# Substitutions in a minibinder against a *Shinella kummerowiae* DUF4180 protein

An exposed phenylalanine marked the site on the target, a DUF4180 domain-containing protein from *Shinella kummerowiae*. It projected from a helix, one turn from a glycine, with acidic residues to either side. The starting design, an 82-residue minibinder, laid its first two helices against this surface.

Target sequence: MDWIDMGGTKVLLLPVKGPQITTEADGNDVIGEAFSVEAELIAIPVERLGSSFLRLETRLAGTIFQKFVNYHLRCAIIGDIAPLLEGSKALRDFVRETNKGRSIWFVDDLDGLRAKLAREKA

Starting design: NSASRGGESEEEVLERILRQLDNLKKLARRIKERGSLDEESADKLFFIARYIIKLAEENGAEDAIAAAYDVVAELLAFFRRQ

A model of the two together, with the target as the first chain:
């Protein structure tokens, strides 16, 4: 829907209000939108994640993130994910390791995303 | 009746298809304005078009299949005339 420029990176910012991402089809919808504006990175507010998205046993996040990577789309999950991490060491480990890369980031807010992108260019 | 509680309604799927058709048209327009159709752009077009076709086949929406084909075919014809 709307995109913004973050220091030379074209970011598709999903609105906080909207359908939750609960299926692979929902992930495909987001990819189609990103391609329509040729965004480089998709920023997804945590409010848009269904309760099952980061439950590793569903494989939903892994499937969708892998598809983003395959299509050269980066992704940032925006907001406080601590409630989602509770009770899963595997998920905490996944988030920590994923944040070390370039493809999928978990950040607290848009300022955090802007700062991570600026650090890459430095 | 399309009021299944366990899955997406026919109207919800149609709205999803129409949104993706709009996405396909937007991308096609951007490619034409840029004046070139490279492999990366083609892969993006192919992704959206295949997704529309999959949704349409699963839901019997043959008009959506034709619409997606028409967008891609018109774009290819545009570049063949260059």
């Amino acid at each position: 829907m709307d995109w913004i420029d973050m220091g030379g990176t074209k970011v598709l910012l999903l609105p906080v209000k909207g359908p939750q991402i609960t299926t692979e089809a929902d992930g495909n919808d987001v990819i189609g939108e990103a391609f329509s504006v040729e965004a480089e990175l998709i920023a997804i507010p945590v409010e848009r994640l269904g309760s099952s998205f980061l439950r590793l046993e569903t494989r939903l996040a892994g499937t969708i993130f892998q598809k983003f990577v395959n299509y050269h789309l980066r992704c940032a999950i925006i907001g406080d994910i601590a409630p989602l991490l509770e009770g899963s060491k595997a998920l905490r480990d996944f988030v920590r390791e994923t944040n070390k890369g370039r493809s999928i980031w978990f950040v607290d807010d848009l300022d955090g995303l802007r700062a991570k992108l600026a650090r890459e260019k430095a | 009746n399309s009021a299944s509680r366990g899955g997406e309604s026919e109207e919800e799927v149609l709205e999803r298809i129409l949104r993706q058709l709009d996405n396909l048209k937007k991308l096609a327009r951007r490619i034409k304005e840029r004046g070139s159709l490279d492999e990366e752009s083609a892969d993006k077009l192919f992704f959206i078009a295949r997704y529309i076709i999959k949704l349409a086949e699963e839901n019997g929406a043959e008009d959506a299949i034709a619409a997606a084909y028409d967008v891609v075919a018109e774009l290819l014809a545009f570049f063949r005339r260059q």

All structures and outcomes were computed rather than measured, so every effect on binding is a prediction. Each variant was made from the best design up to that point, called the working design, and compared with it. Substitutions always refer to the binder.

## 1. K26→H + R30→A

In helix 1, K26 rested on target S36, while R30 touched target V37, formed a salt bridge with E38 and lay near the like-charged K10. The predicted verdict on this variant was detrimental, and it was dropped.

H26 hydrogen-bonded to the backbone of target S36, but A30 only grazed target E38, and binder N23 lost its hydrogen bond to S36. The new bond probably did not cover these losses.

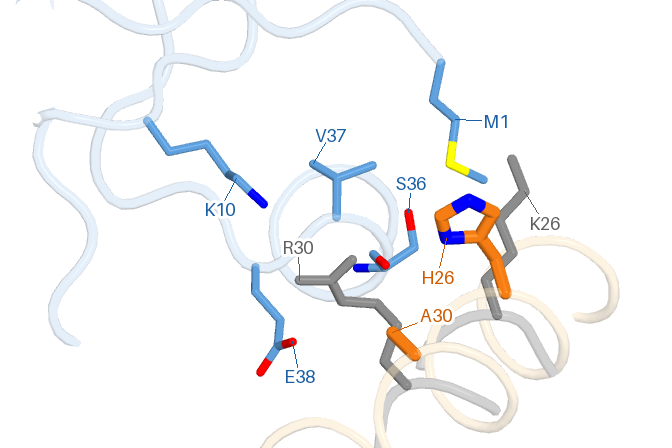
R30→A and K26→H near target K10, S36, V37 and E38, with old side chains in gray, new ones in orange and target residues in blue. Each close-up shows one of several predicted models, with close polar atoms joined by dashes; the description keeps to bonds found in a majority of the models.

## 2. R16→F + K44→Y

R16 in helix 1 formed salt bridges with target D26 and D29, and K44 in helix 2 lay against target F35 and paired with E38. The predicted effect on affinity was strongly detrimental.

The variant could not be placed reliably on the target. Replacing two positive charges with aromatic rings may have suited the acidic surface poorly.

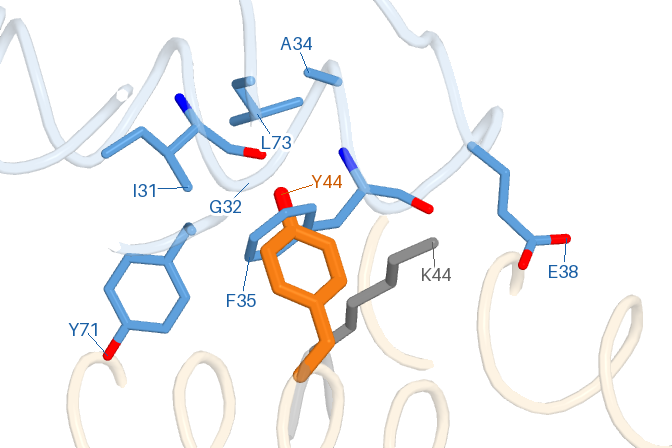
K44→Y, laid onto the earlier design's pose, near target F35, E38 and Y71.

## 3. Q20→K + R30→D

Q20 in helix 1 hydrogen-bonded to the backbone of target D29, and R30 paired with target E38. The substitutions amounted to a large downgrade in predicted binding.

No dependable binding geometry emerged. An aspartate facing target E38 would plausibly be repelled, although its effect could not be separated from that of losing the glutamine.

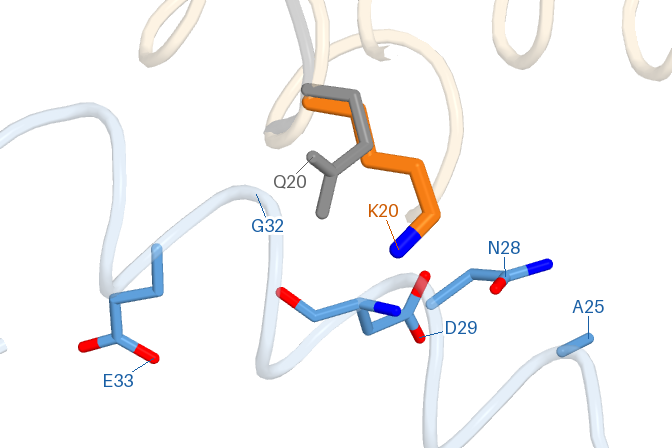
Q20→K, superimposed on the earlier design's pose, near target N28, D29 and E33.

## 4. L27→F + R80→A

L27 in helix 1 touched target E38, whereas R80 in helix 3 had no steady target contact. Against the working design, the variant lost heavily on predicted affinity.

F27 reached target F35, S36 and E38, A80 remained out of contact, and binder K44 lost its salt bridge to E38. The ring may have crowded the interface, or R80 may have supported the binder's fold, but the contacts did not settle the cause.

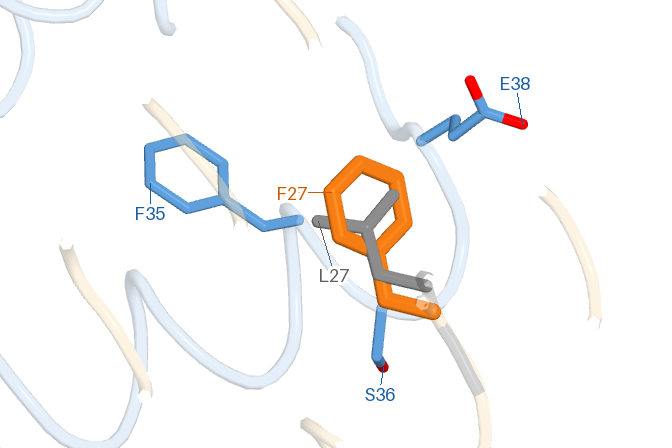
L27→F beside target F35, S36 and E38.

## 5. K26→R + I48→N

K26 contacted target S36, and I48 in helix 2 covered target G32 and F35. The variant was predicted to perform far worse against the target than the working design.

Its placement was uncertain. Glycine and phenylalanine side chains offer no good hydrogen-bond partners, so burying a polar asparagine there was a likely cost.

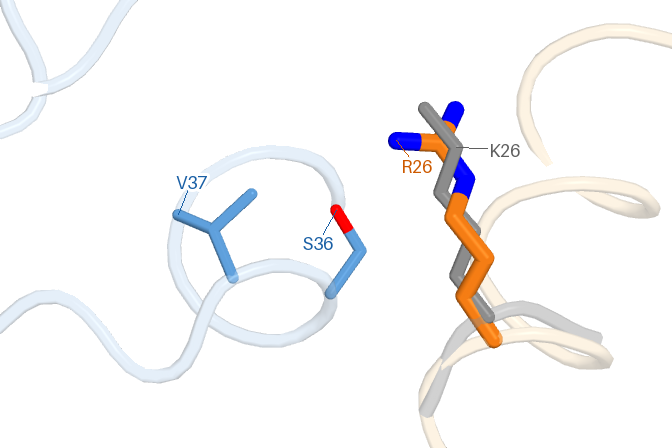
K26→R beside target S36 and V37.

## 6. R16→E + K26→L

R16 paired with target D26 and D29, while K26 leaned on target S36. The computed verdict was severely detrimental.

The modeled complex was too uncertain for contacts to be assigned. Reversing the charge at position 16 presumably turned attraction to both aspartates into repulsion; the leucine's share was unknown.

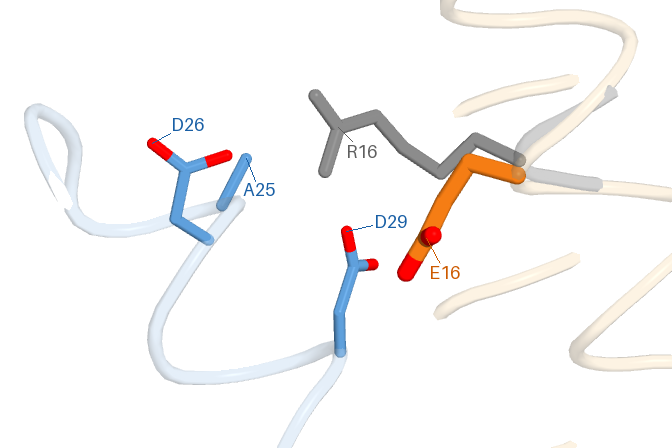
R16→E, laid onto the earlier design's pose, near target A25, D26 and D29.

## 7. R30→K + K44→L

R30 and K44 both formed salt bridges with target E38, and K44 also lay along target F35. The expected effect on affinity was a large loss.

No reliable pose was found. Lysine kept the charge at position 30 with less reach, while leucine removed it at 44, and together they may have weakened attraction to this end of the site.

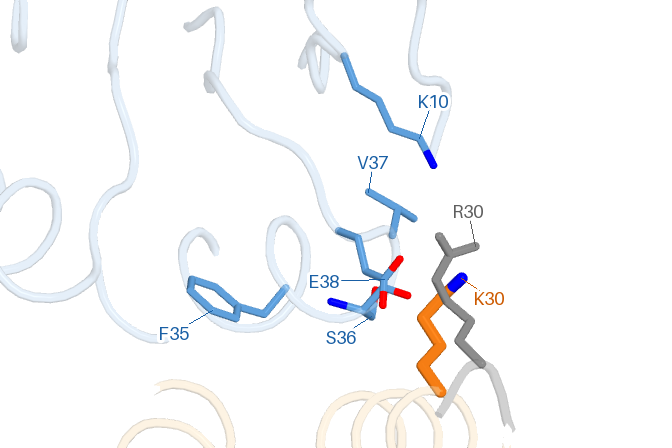
R30→K near target K10, V37 and E38.

## 8. L27→K + R30→A

L27 and R30, a turn apart on helix 1, both contacted target E38. This pair was a major downgrade to modeled binding.

The variant had no well-defined position on the target. R30→A had also appeared in the milder loss of variant 1, which cast suspicion on the charged lysine at 27, although the different partner substitutions prevented a clean comparison.

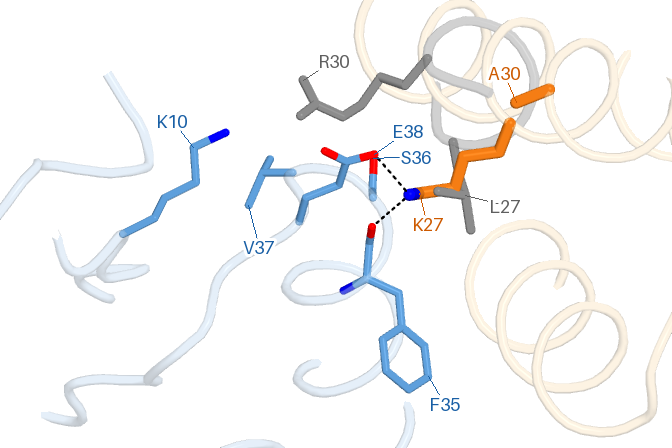
L27→K and R30→A near target F35, S36, V37 and E38.

## 9. R16→K + Y51→D

R16 bridged target D26 and D29. Y51 in helix 2 lay against target N28 and D29, hydrogen-bonding to D29 and the backbone of A25. The variant lost to the working design by a wide margin in predicted affinity.

Its contacts could not be established. Since lysine preserved the charge at 16, the likelier problem was exchanging the tyrosine for a short acid beside target D29.

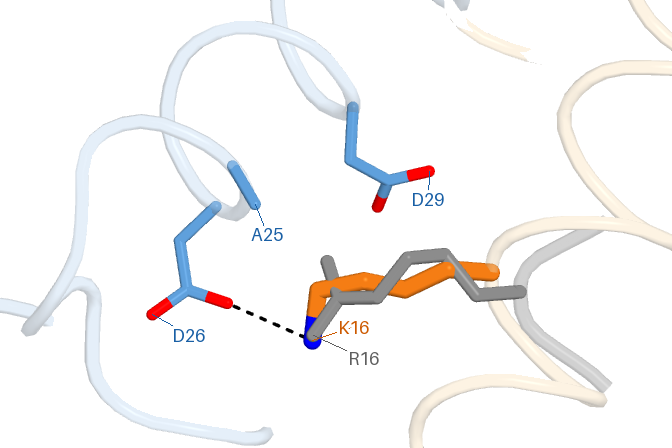
R16→K near target A25, D26 and D29.

## 10. R16→Y + K44→F

R16 and K44 formed salt bridges at opposite ends of the site, the former with target D26 and D29 and the latter with target E38. The variant's computed performance fell far below that of the working design.

As in variant 2, no trustworthy complex resulted, again suggesting that aromatic rings could not stand in for both basic side chains.

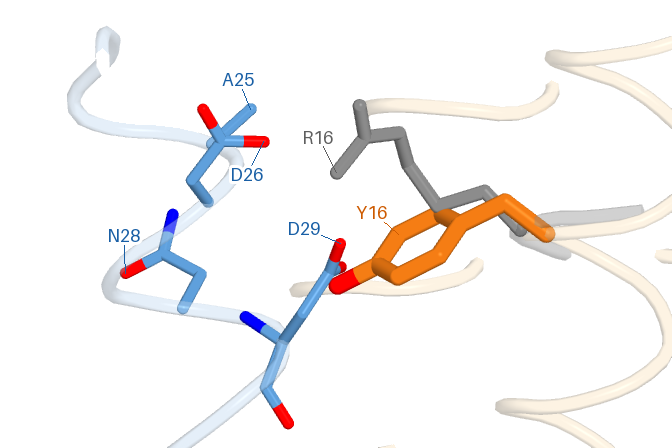
R16→Y, superimposed on the earlier design's pose, near target D26, N28 and D29.

## 11. L27→A + R30→K

L27 lay against target E38, and R30 contacted target V37 and E38. The predicted verdict was strongly detrimental.

A27 only brushed target F35 and S36. K30 touched target E38 without a salt bridge, and binder K44 lost its own bridge to that residue. The shorter side chains probably gave up packing and charge pairing with little in return.

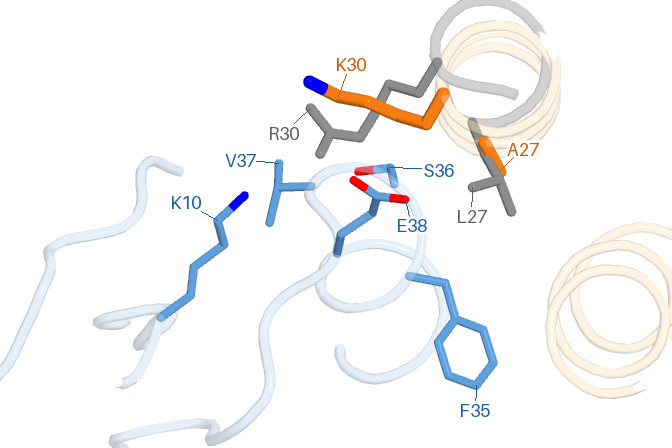
R30→K and L27→A near target F35, S36 and E38.

## 12. R16→Y + N23→E

R16 paired with the target's D26 and D29, while N23 in helix 1 sat over target G32 and hydrogen-bonded to S36. The modeled effect on affinity was highly detrimental, leaving the starting sequence as the working design.

The binding geometry was unresolved. Removing a positive charge and adding a negative one likely disfavored approach to the acidic target helix.

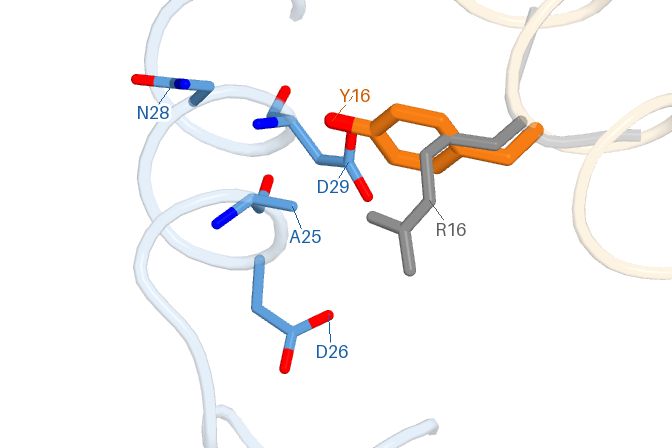
R16→Y, laid onto the earlier design's pose, beside target A25, D26 and D29.

## 13. E40→L + I48→L

In helix 2, E40 made no steady target contact, and I48 lay on target G32 and F35. The pair was an upgrade to predicted binding, and the variant became the working design.

L40 reached target H72, while L48 kept only the contact with target G32. Binder R19 gained a salt bridge to target E33, and binder N23 a hydrogen bond to it. Meanwhile, target E38 lost its contact with binder L27 and its salt bridges with binder R30 and K44, so those bridges were not indispensable. The gain may have come from new packing, one less acid or the engagement of E33; neither substitution was tested alone.

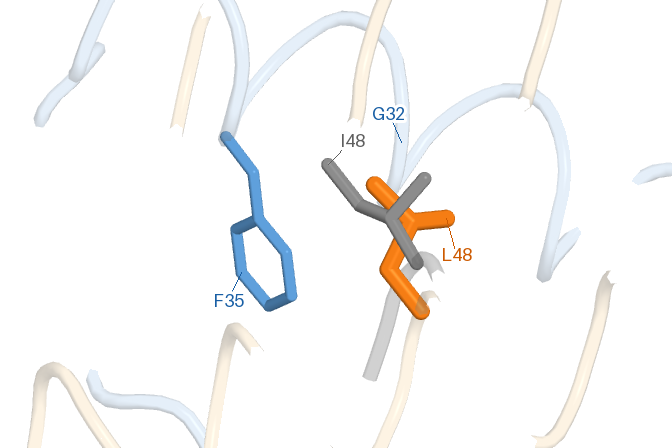
I48→L beside target G32 and F35.

## 14. R19→M + L48→F

R19 in helix 1 now paired with target E33, and L48 covered target G32. Against the working design, the variant lost on predicted affinity.

M19 made no steady contact, and binder N23 also let go of target E33. F48 touched target G32 and F35, and binder R30 regained its bridge to target E38, but binder Q20 lost its backbone hydrogen bond to target D29. The polar losses apparently outweighed the additions.

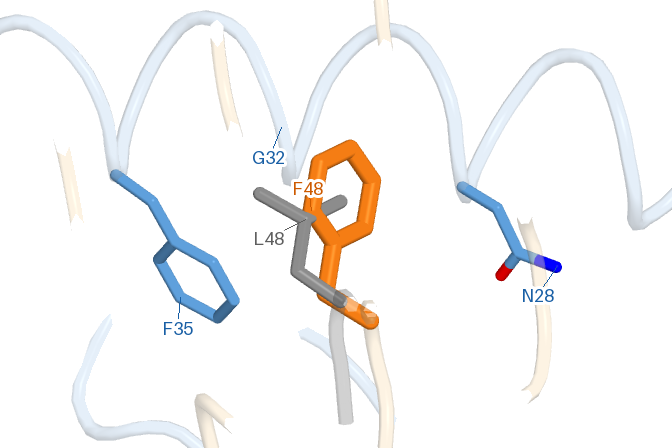
L48→F near target N28, G32 and F35.

## 15. R19→Y + F47→H

R19 formed its salt bridge with target E33, while F47 in helix 2 nestled among target N28, I31, F35 and Y71. The variant was predicted to perform far worse than the working design.

H47 retained only target Y71. Y19 touched target D29 and hydrogen-bonded to E33, but binder N23 lost its hold on E33, and several other contacts shifted. A smaller, more polar ring probably filled the largely hydrophobic patch poorly, compounding the loss of the salt bridge.

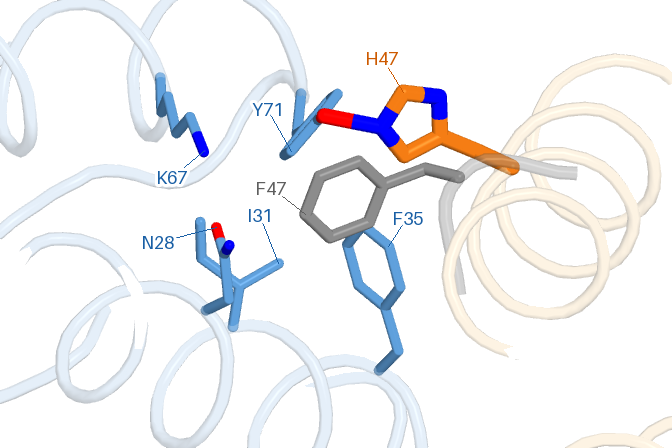
F47→H among target N28, I31, F35, K67 and Y71.

## 16. L40→K + K44→E

L40 rested on target H72, and K44 on target F35. The computed verdict was sharply detrimental.

K40 had no steady contact, whereas E44 still touched target F35. That ring gained contact with binder L48 and lost it with binder L27. Plausible costs were the lost packing on H72 and a new negative charge near target E38.

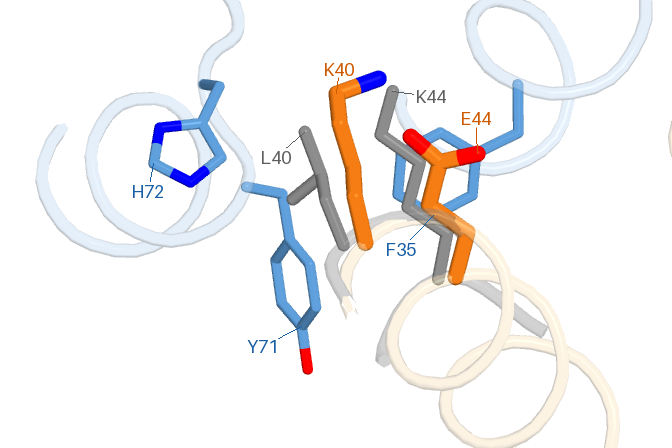
K44→E and L40→K near target F35, Y71 and H72.

## 17. R30→H + D43→K

R30 hydrogen-bonded to the backbone of target S36, touched V37 and E38, and remained near the target's positive K10. D43 in helix 2 only grazed target Y71. The predicted effect on affinity was beneficial, and both substitutions were carried forward.

H30 kept the backbone bond and added a hydrogen bond to target E38. K43 lay along target Y71 and hydrogen-bonded to the backbone of N70. A mostly neutral histidine may have eased repulsion from K10, while the longer lysine reached further and suited the site's negative charge. Their separate contributions were unknown.

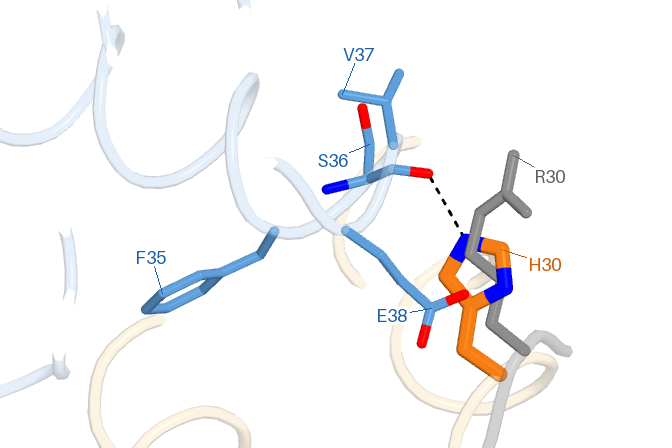
R30→H beside target F35, S36, V37 and E38.

## 18. R34→Y + Y51→F

R34 in helix 1 formed a salt bridge with target E38, and Y51 hydrogen-bonded to target D29 and the A25 backbone. The pair was a steep downgrade to predicted binding and was not kept.

The variant could not be positioned with confidence. Losing both the arginine's charge and the tyrosine's hydroxyl may have loosened the two ends of the interface at once.

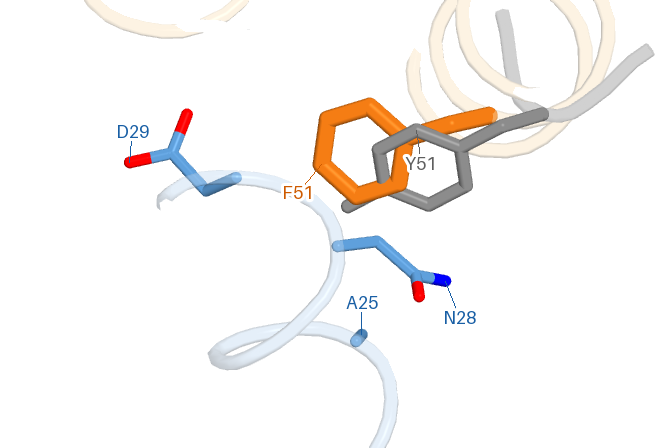
Y51→F near target A25, N28 and D29.

## The final design and what the target favors

The best design was variant 17, which carried R30→H + E40→L + D43→K + I48→L relative to the start. It was predicted to bind far better than the starting design, and its interface was modeled with confidence.

Final design: NSASRGGESEEEVLERILRQLDNLKKLARHIKERGSLDELSAKKLFFLARYIIKLAEENGAEDAIAAAYDVVAELLAFFRRQ

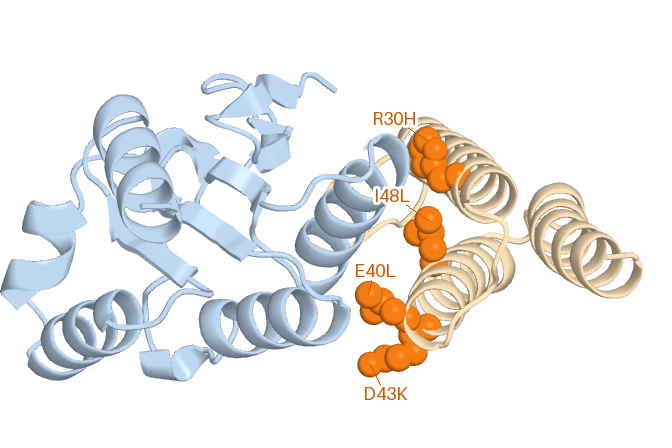
The whole final complex, with the target in pale blue, the binder in pale orange and side chains that differ from the start as orange spheres.

Along binder helix 1, the predictions favored basic and hydrogen-bonding side chains matched to the target's acids: R16 with D26 and D29, R19 and N23 with E33, and H30 and R34 with E38. Between them, binder Q20 bonded to the target backbone, K26 rested on target S36, and a medium-sized L27 met target F35.

Along helix 2, they favored close packing: an aromatic F47 against target I31, F35 and Y71, leucines at 48 and 40 over target G32 and H72, and long lysines at 43 and 44 along target Y71 and F35. Binder Y51 supplied both a ring and a hydroxyl near target A25 and D29.

The predictions disfavored variants with acids at binder positions 16, 23, 30, 44 or 51, aromatic rings in place of the basic residues at 16, 19, 34 or 44, or polar residues at 27, 40, 47 or 48. Variants that shrank or enlarged L27 also fared poorly. Because every variant carried two substitutions, these preferences for individual positions remain inferences.